A phenylalanine near the end of a helix marks one edge of this site on a bacterial Gcp-like domain-containing protein. Beside it runs a largely nonpolar helical surface, and the binder modelled against it is a nanobody.

Target: MHLFLDSTNNTQVIIRLGDKEFVNHVDSPRNQDVFGFLLSCLAQENLKQEDITEVEVNPGPGSFTGTRIGVTIANALGFALGIPVNGQKNPVEPIYSSPPSISSQKKV

Starting nanobody: QVQLVESGGGLVQAGGSLRLSCAASGSTSNILYVGWYRQAPGKQRELVAVIAFFRGTRYADSVEGRSTISSDNAKNTVYLQLSSLKPEDTAVYYCNALSVSIDSGDGGADYWGQGTQVTVSS

Co-folded model of the target and the binder:
Amino acid sequence: MHLFLDSTNNTQVIIRLGDKEFVNHVDSPRNQDVFGFLLSCLAQENLKQEDITEVEVNPGPGSFTGTRIGVTIANALGFALGIPVNGQKNPVEPIYSSPPSISSQKKV
Amino acid sequence: QVQLVESGGGLVQAGGSLRLSCAASGSTSNILYVGWYRQAPGKQRELVAVIAFFRGTRYADSVEGRSTISSDNAKNTVYLQLSSLKPEDTAVYYCNALSVSIDSGDGGADYWGQGTQVTVSS
């Protein structure tokens, strides 16, 4: 199953699980509005994380915080499941309006 | 923040088994994954196994088939079951968690436990 995640917009979080799309309408999305929303979408569809075989994330440009949250979640899934993110083995780098801080992600 | 406490290490004969525990406390709702790493004397820290908060698992080649990572969400605890242990498995085993936090300024925060010693005698 293909997972798509877009949290680059300050007014919404978009998740697609295969052919189904879910939108969480919020102002300035936070961790719970992205990660918690993903968990609820999986639960609603009776899916497990192991059902995810491909991850796609919108790397930006967009909101500084929202983009970082989405890219971090996508990269963590790719790392933990051993699957590509945006078709690549290496972590996706977010595109910001200002320079990013160093991520604390671990490589295998 | 998140605190991690490892337990379950010790001395075991080759061919034996151990179960390591990593208890998480604090702000645990944003943990994306928990990983077990090990570091033998004079070597770099290496990944052993990782479990996504959503139960996806992955193992290093060196322990695949001889280890199982699992979680007990009610206890906020992740386990690493090691079996068919070899002297080469002797190391300090560390628990690691990656959490997503807006306040970190980098989109994620990395937490480590103190480590637990595993010693496998021949």

That phenylalanine is target F79, with A76 and A80 next to it and F35, T72 and I73 further across the site. Nanobody residues are numbered sequentially along the chain, not by an antibody scheme. All structures and effects on binding here are computed, not measured.

## Mutant 1: R58Q

In CDR2 of the starting design, our first incumbent, R58 hydrogen-bonds to the backbone of target F79. With R58Q, predicted affinity decreases sharply. The mutant has no reliable pose to inspect, but glutamine is shorter and uncharged and may be unable to supply that bond.

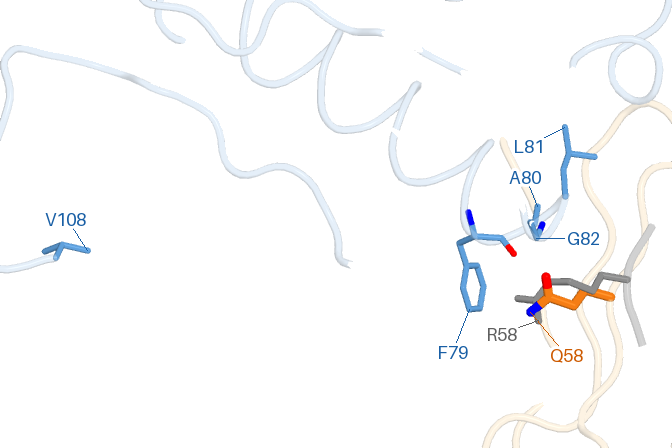
R58Q beside target F79, A80 and G82, with the old side chain gray, the new one orange and target residues blue. Here and below, any dashes link polar atoms that lie close in one sampled model; the description keeps to bonds found in a majority of the models.

## Mutant 2: L32Y/T57I

Binder L32 in CDR1 nestles among target F35, T72, I73 and A76, while T57 in CDR2 only grazes target A80. The double swap brings a large decrease in predicted affinity, and the binder's placement becomes uncertain. Tyrosine may be too big and polar for the leucine's niche, though the two swaps cannot be separated.

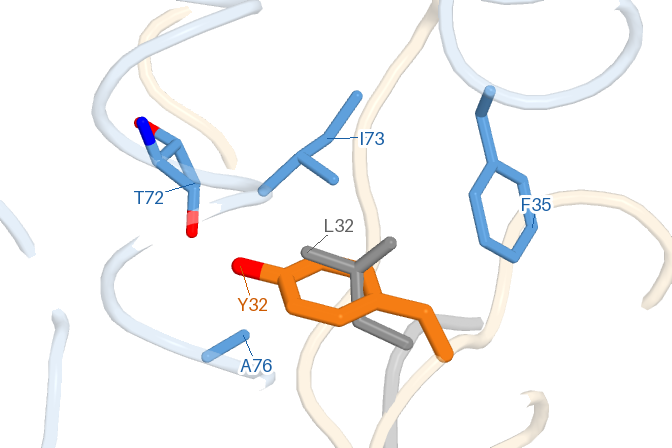
L32Y laid onto the incumbent's pose, among target F35, T72, I73 and A76.

## Mutant 3: L32I/R58Y

This pair changes the binder leucine facing target F35, T72, I73 and A76, along with the arginine bonded to target F79. Predicted affinity decreases, and no dependable pose emerges. Tyrosine probably cannot reproduce the arginine's bond, and isoleucine branches differently from leucine. Either could be responsible.

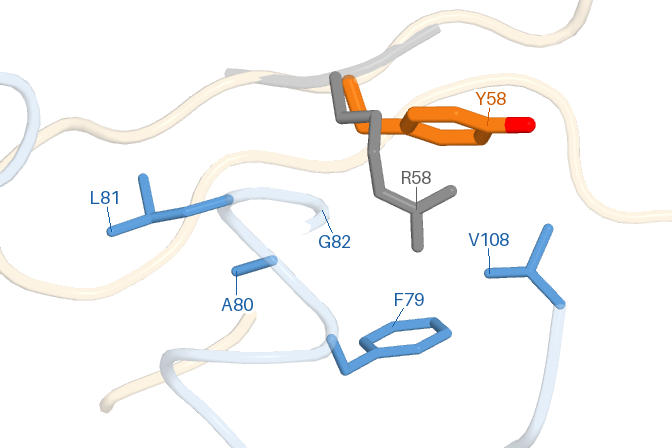
R58Y laid onto the incumbent's pose, near target F79, A80 and G82.

## Mutant 4: V50F

V50 in CDR2 rests against target F79 and A80. Phenylalanine here decreases predicted affinity steeply. The complex is too uncertain to read, but a ring plausibly overfills a space that suits valine.

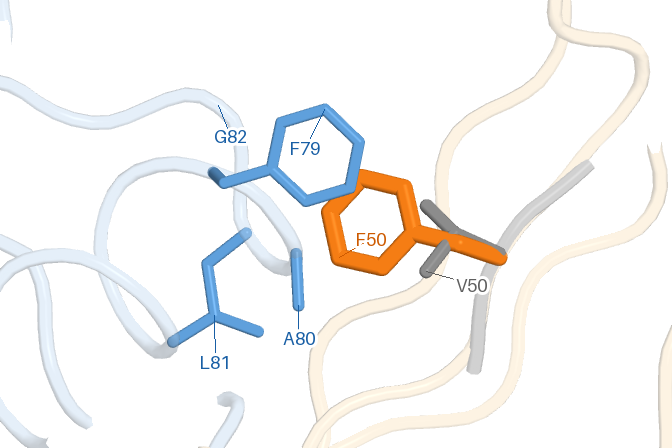
V50F superimposed on the incumbent's pose, with target F79, A80, L81 and G82.

## Mutant 5: Y33I

Y33 in CDR1 lies against target A76 and F79. When it becomes isoleucine, predicted affinity decreases greatly and no clear pose remains. Hydrophobicity alone seems insufficient, perhaps because a branched side chain cannot cover this patch as a flat ring does.

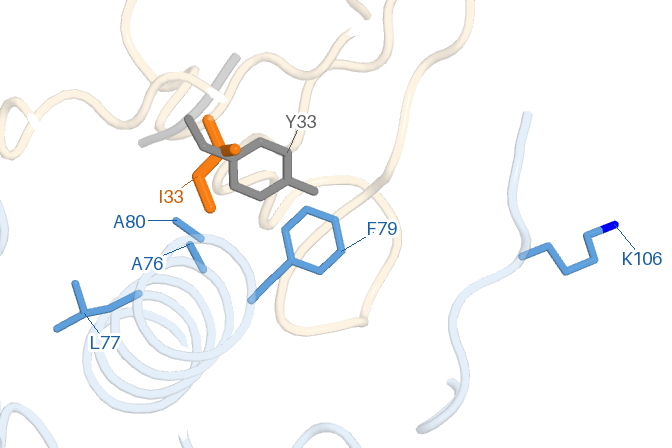
Y33I next to target A76, L77, F79 and A80.

## Mutant 6: D106V/A109Y

Both swaps fall in CDR3, where D106 brushes target R68, T72 and S103, and A109 makes no lasting contact. Predicted affinity increases, and the pair is carried forward in a new incumbent.

Binder V106 only skims target R68, and Y109 has no stable partner on the target. The pose shifts: binder F54 trades target L39 for L42, and binder I102 loses its packing with target T65. These contacts do not explain the gain, and neither swap can be credited alone.

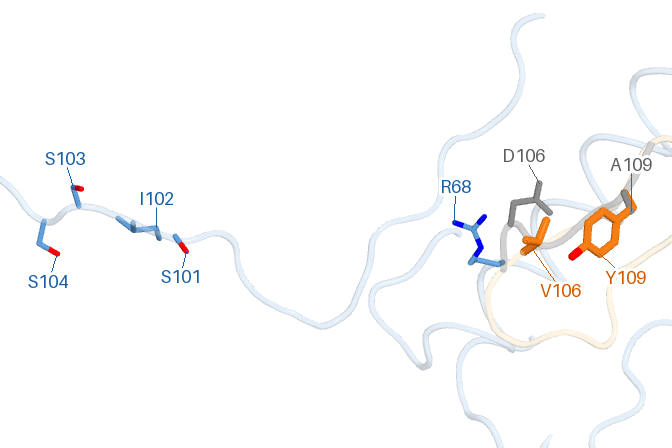
D106V/A109Y with target R68 and the target stretch from S101 to S104.

## Mutant 7: V50M

In the shifted pose, binder V50 sits against target A80. A large decrease in predicted affinity follows the swap to methionine, with no trustworthy pose. Since both a flexible chain and a rigid ring fare badly here, size is the likely problem.

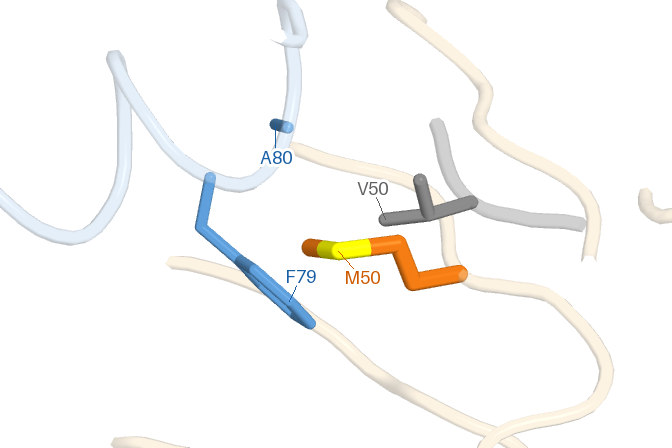
V50M facing target F79 and A80.

## Mutant 8: G56D

G56 in CDR2 makes glancing contact with target Q49 and L81. Aspartate decreases predicted affinity sharply and leaves the binding geometry unresolved. The loop may need glycine's backbone freedom, or a charge may be unwelcome beside the target leucine.

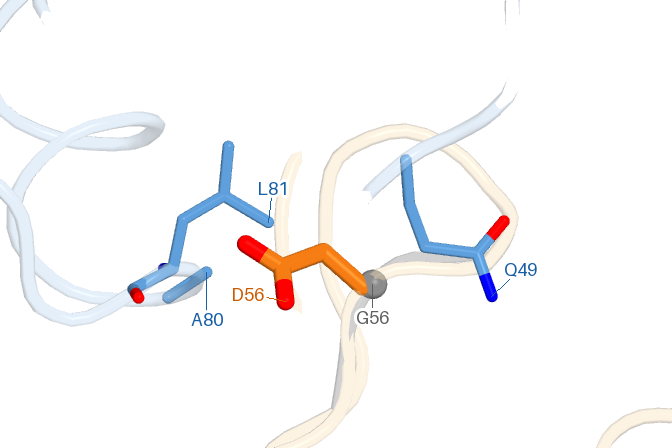
G56D laid onto the incumbent's pose, near target Q49, A80 and L81.

## Mutant 9: Y33H

Binder Y33 now covers target A76, F79 and A80. With histidine in its place, predicted affinity decreases. H33 keeps the same partners and binder V50 gains packing against target F79, so the contacts offer no obvious explanation. A smaller, more polar ring may bury the patch less well than tyrosine, while still suiting it better than isoleucine.

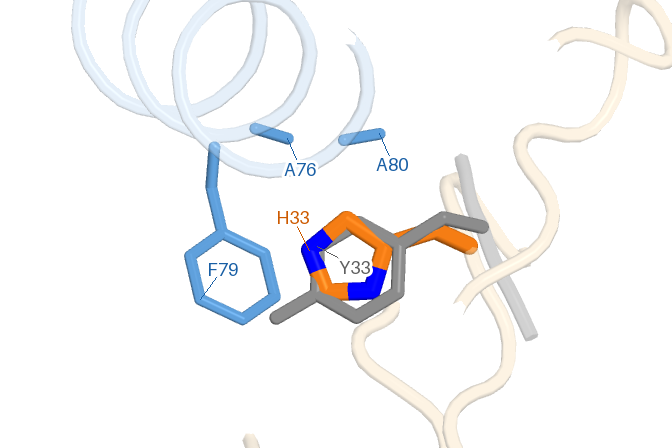
Y33H against target A76, F79 and A80.

## Mutant 10: G105P

G105 in CDR3 lightly touches target F64 and R68. Proline increases predicted affinity, and this mutant becomes the incumbent.

P105 touches the same residues just as lightly, but its neighbors change. The backbones of binder I102 and S104 gain hydrogen bonds to target R68, and I102 again meets target T65. Proline restricts backbone rotation, so it probably holds the loop in a shape that favors these contacts.

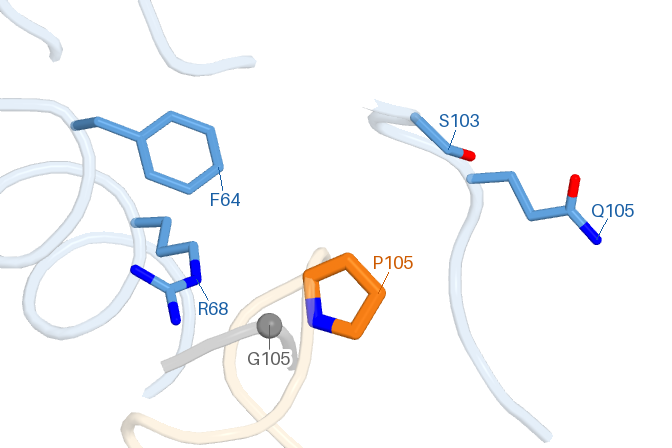
G105P near target F64 and R68.

## Mutant 11: R55G

R55 in CDR2 has no consistent contact with the target. Predicted affinity increases on swapping it for glycine, so R55G joins the incumbent. G55 merely grazes target Q49, which hardly accounts for the gain. Glycine may ease the turn beside binder F53 and F54, or shedding an unpaired charge may help.

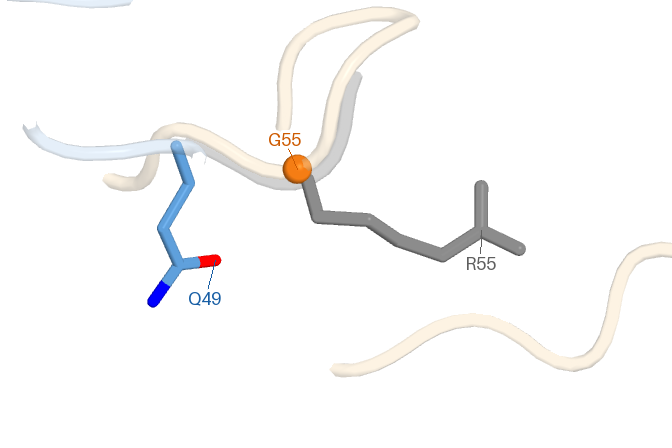
R55G beside target Q49.

## Mutant 12: R58K/G107Y

Binder R58 still bonds to the backbone of target F79, and G107 in CDR3 skims target R68, I69 and T72. Together the swaps decrease predicted affinity greatly.

K58 lacks the bond and only brushes target F79, A80 and G82. Y107 presses against target T72, but binder V106 loses its backbone hydrogen bond to that residue, and binder V100 loses its packing with target I73. Positive charge alone apparently does not preserve the arginine's bond, and tyrosine may displace CDR3. Each swap's share of the loss is unknown.

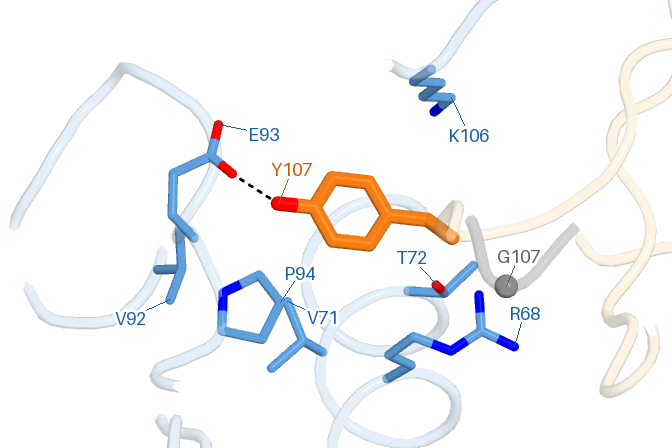
G107Y with target R68, V71 and T72.

## Mutant 13: R58G

This swap removes the binder side chain that reaches the backbone of target F79. Predicted affinity decreases steeply, and the binder cannot be placed reliably. Every mutant replacing R58 so far fares worse, which suggests that arginine's length and hydrogen-bonding guanidinium group anchor this edge of the interface.

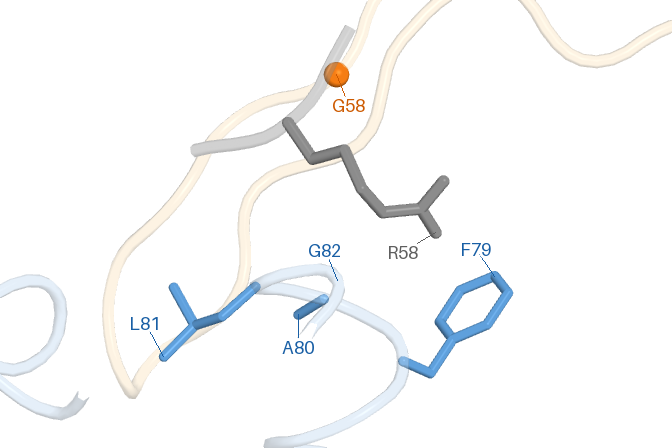
R58G near target F79, A80, L81 and G82.

## Mutant 14: P105I

The incumbent's P105 is in light contact with target F64 and R68. Isoleucine gives a decrease in predicted affinity. I105 does settle against target F64 and makes a backbone hydrogen bond to target R68, but binder I102 loses its packing with target T65. As the comparison with glycine also suggests, loop shape may matter more here than direct contact.

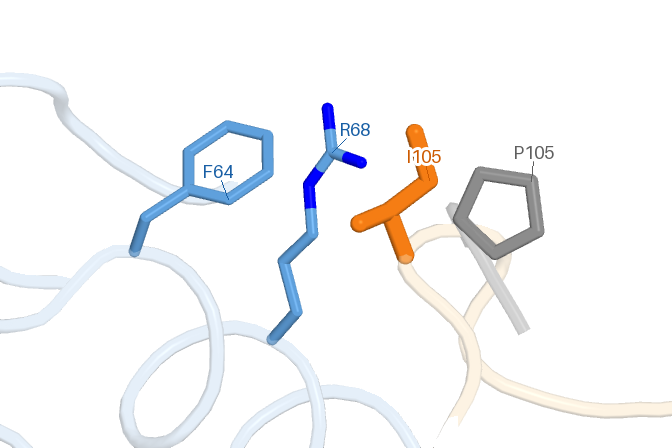
P105I beside target F64 and R68.

## Mutant 15: S29A

S29 in CDR1 just reaches target F35. Predicted affinity is essentially unchanged with alanine, and the incumbent keeps its serine. A29 makes the same faint contact, so the hydroxyl probably contributes little.

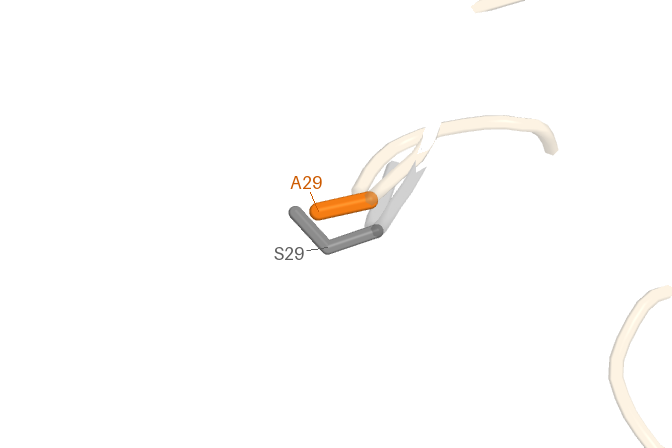
S29A, with no target residue close enough to be drawn.

## Mutant 16: G108P

G108 in CDR3 grazes target T72. On swapping it for proline, predicted affinity decreases. Binder P108 and V100 now lean on target T72, and binder V106 on target R68 and I69. However, V100 gives up target F35 and I73, and framework L47 gives up target F79. Stiffening the loop here seems to trade valuable hydrophobic packing for less useful contacts.

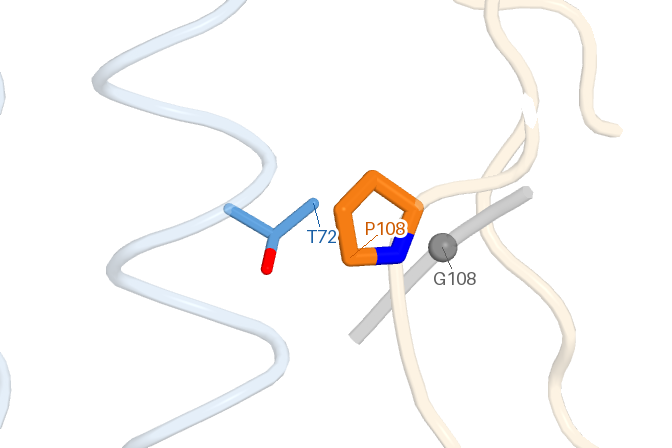
G108P next to target T72.

## The resulting design

The best design overall carries R55G/G105P/D106V/A109Y, and its predicted affinity is far higher than that of the start, with a confidently modelled interface.

Final nanobody: QVQLVESGGGLVQAGGSLRLSCAASGSTSNILYVGWYRQAPGKQRELVAVIAFFGGTRYADSVEGRSTISSDNAKNTVYLQLSSLKPEDTAVYYCNALSVSIDSPVGGYDYWGQGTQVTVSS

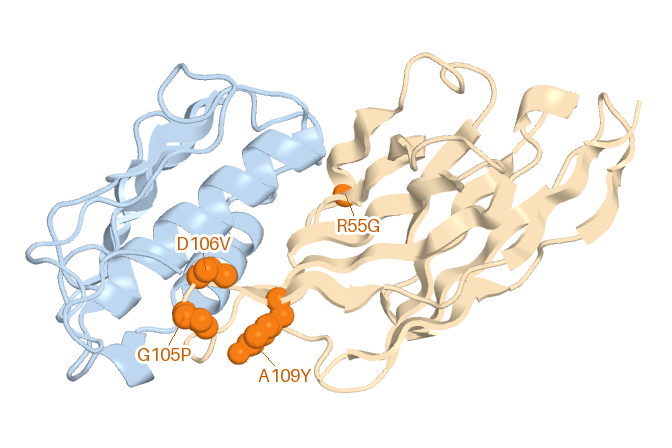
The whole final complex, with the target pale blue, the binder pale orange and side chains that differ from the start as orange spheres.

## What this target wants

The predictions favor closely fitted hydrophobic side chains across the target's helices. Binder L32 fills the space among target F35, T72, I73 and A76. Around target F79 and A80, the favored binder arrangement is tyrosine at 33, a compact valine at 50 and arginine at 58 bonding to the target backbone, with L47 alongside. Binder F53 and F54, never swapped, lay their rings over a patch that includes target L38, L42, I52, L77 and L81.

In CDR3, aliphatic V100 and I102 cover target F35, T65, I69 and I73, while the backbones of binder S104 and V106 bond to target R68 and T72, respectively. The predicted gains come from binder positions with little direct contact: proline at 105, glycine at 55 and the V106/Y109 pair.

The predictions argue against enlarging binder V50, shrinking Y33, replacing R58, or placing aspartate at 56 or proline at 108. Swaps at L32, T57 and G107 appear only in unfavorable pairs, so the case against them is less certain. New contacts in CDR3 do not seem to pay when they cost existing hydrophobic packing.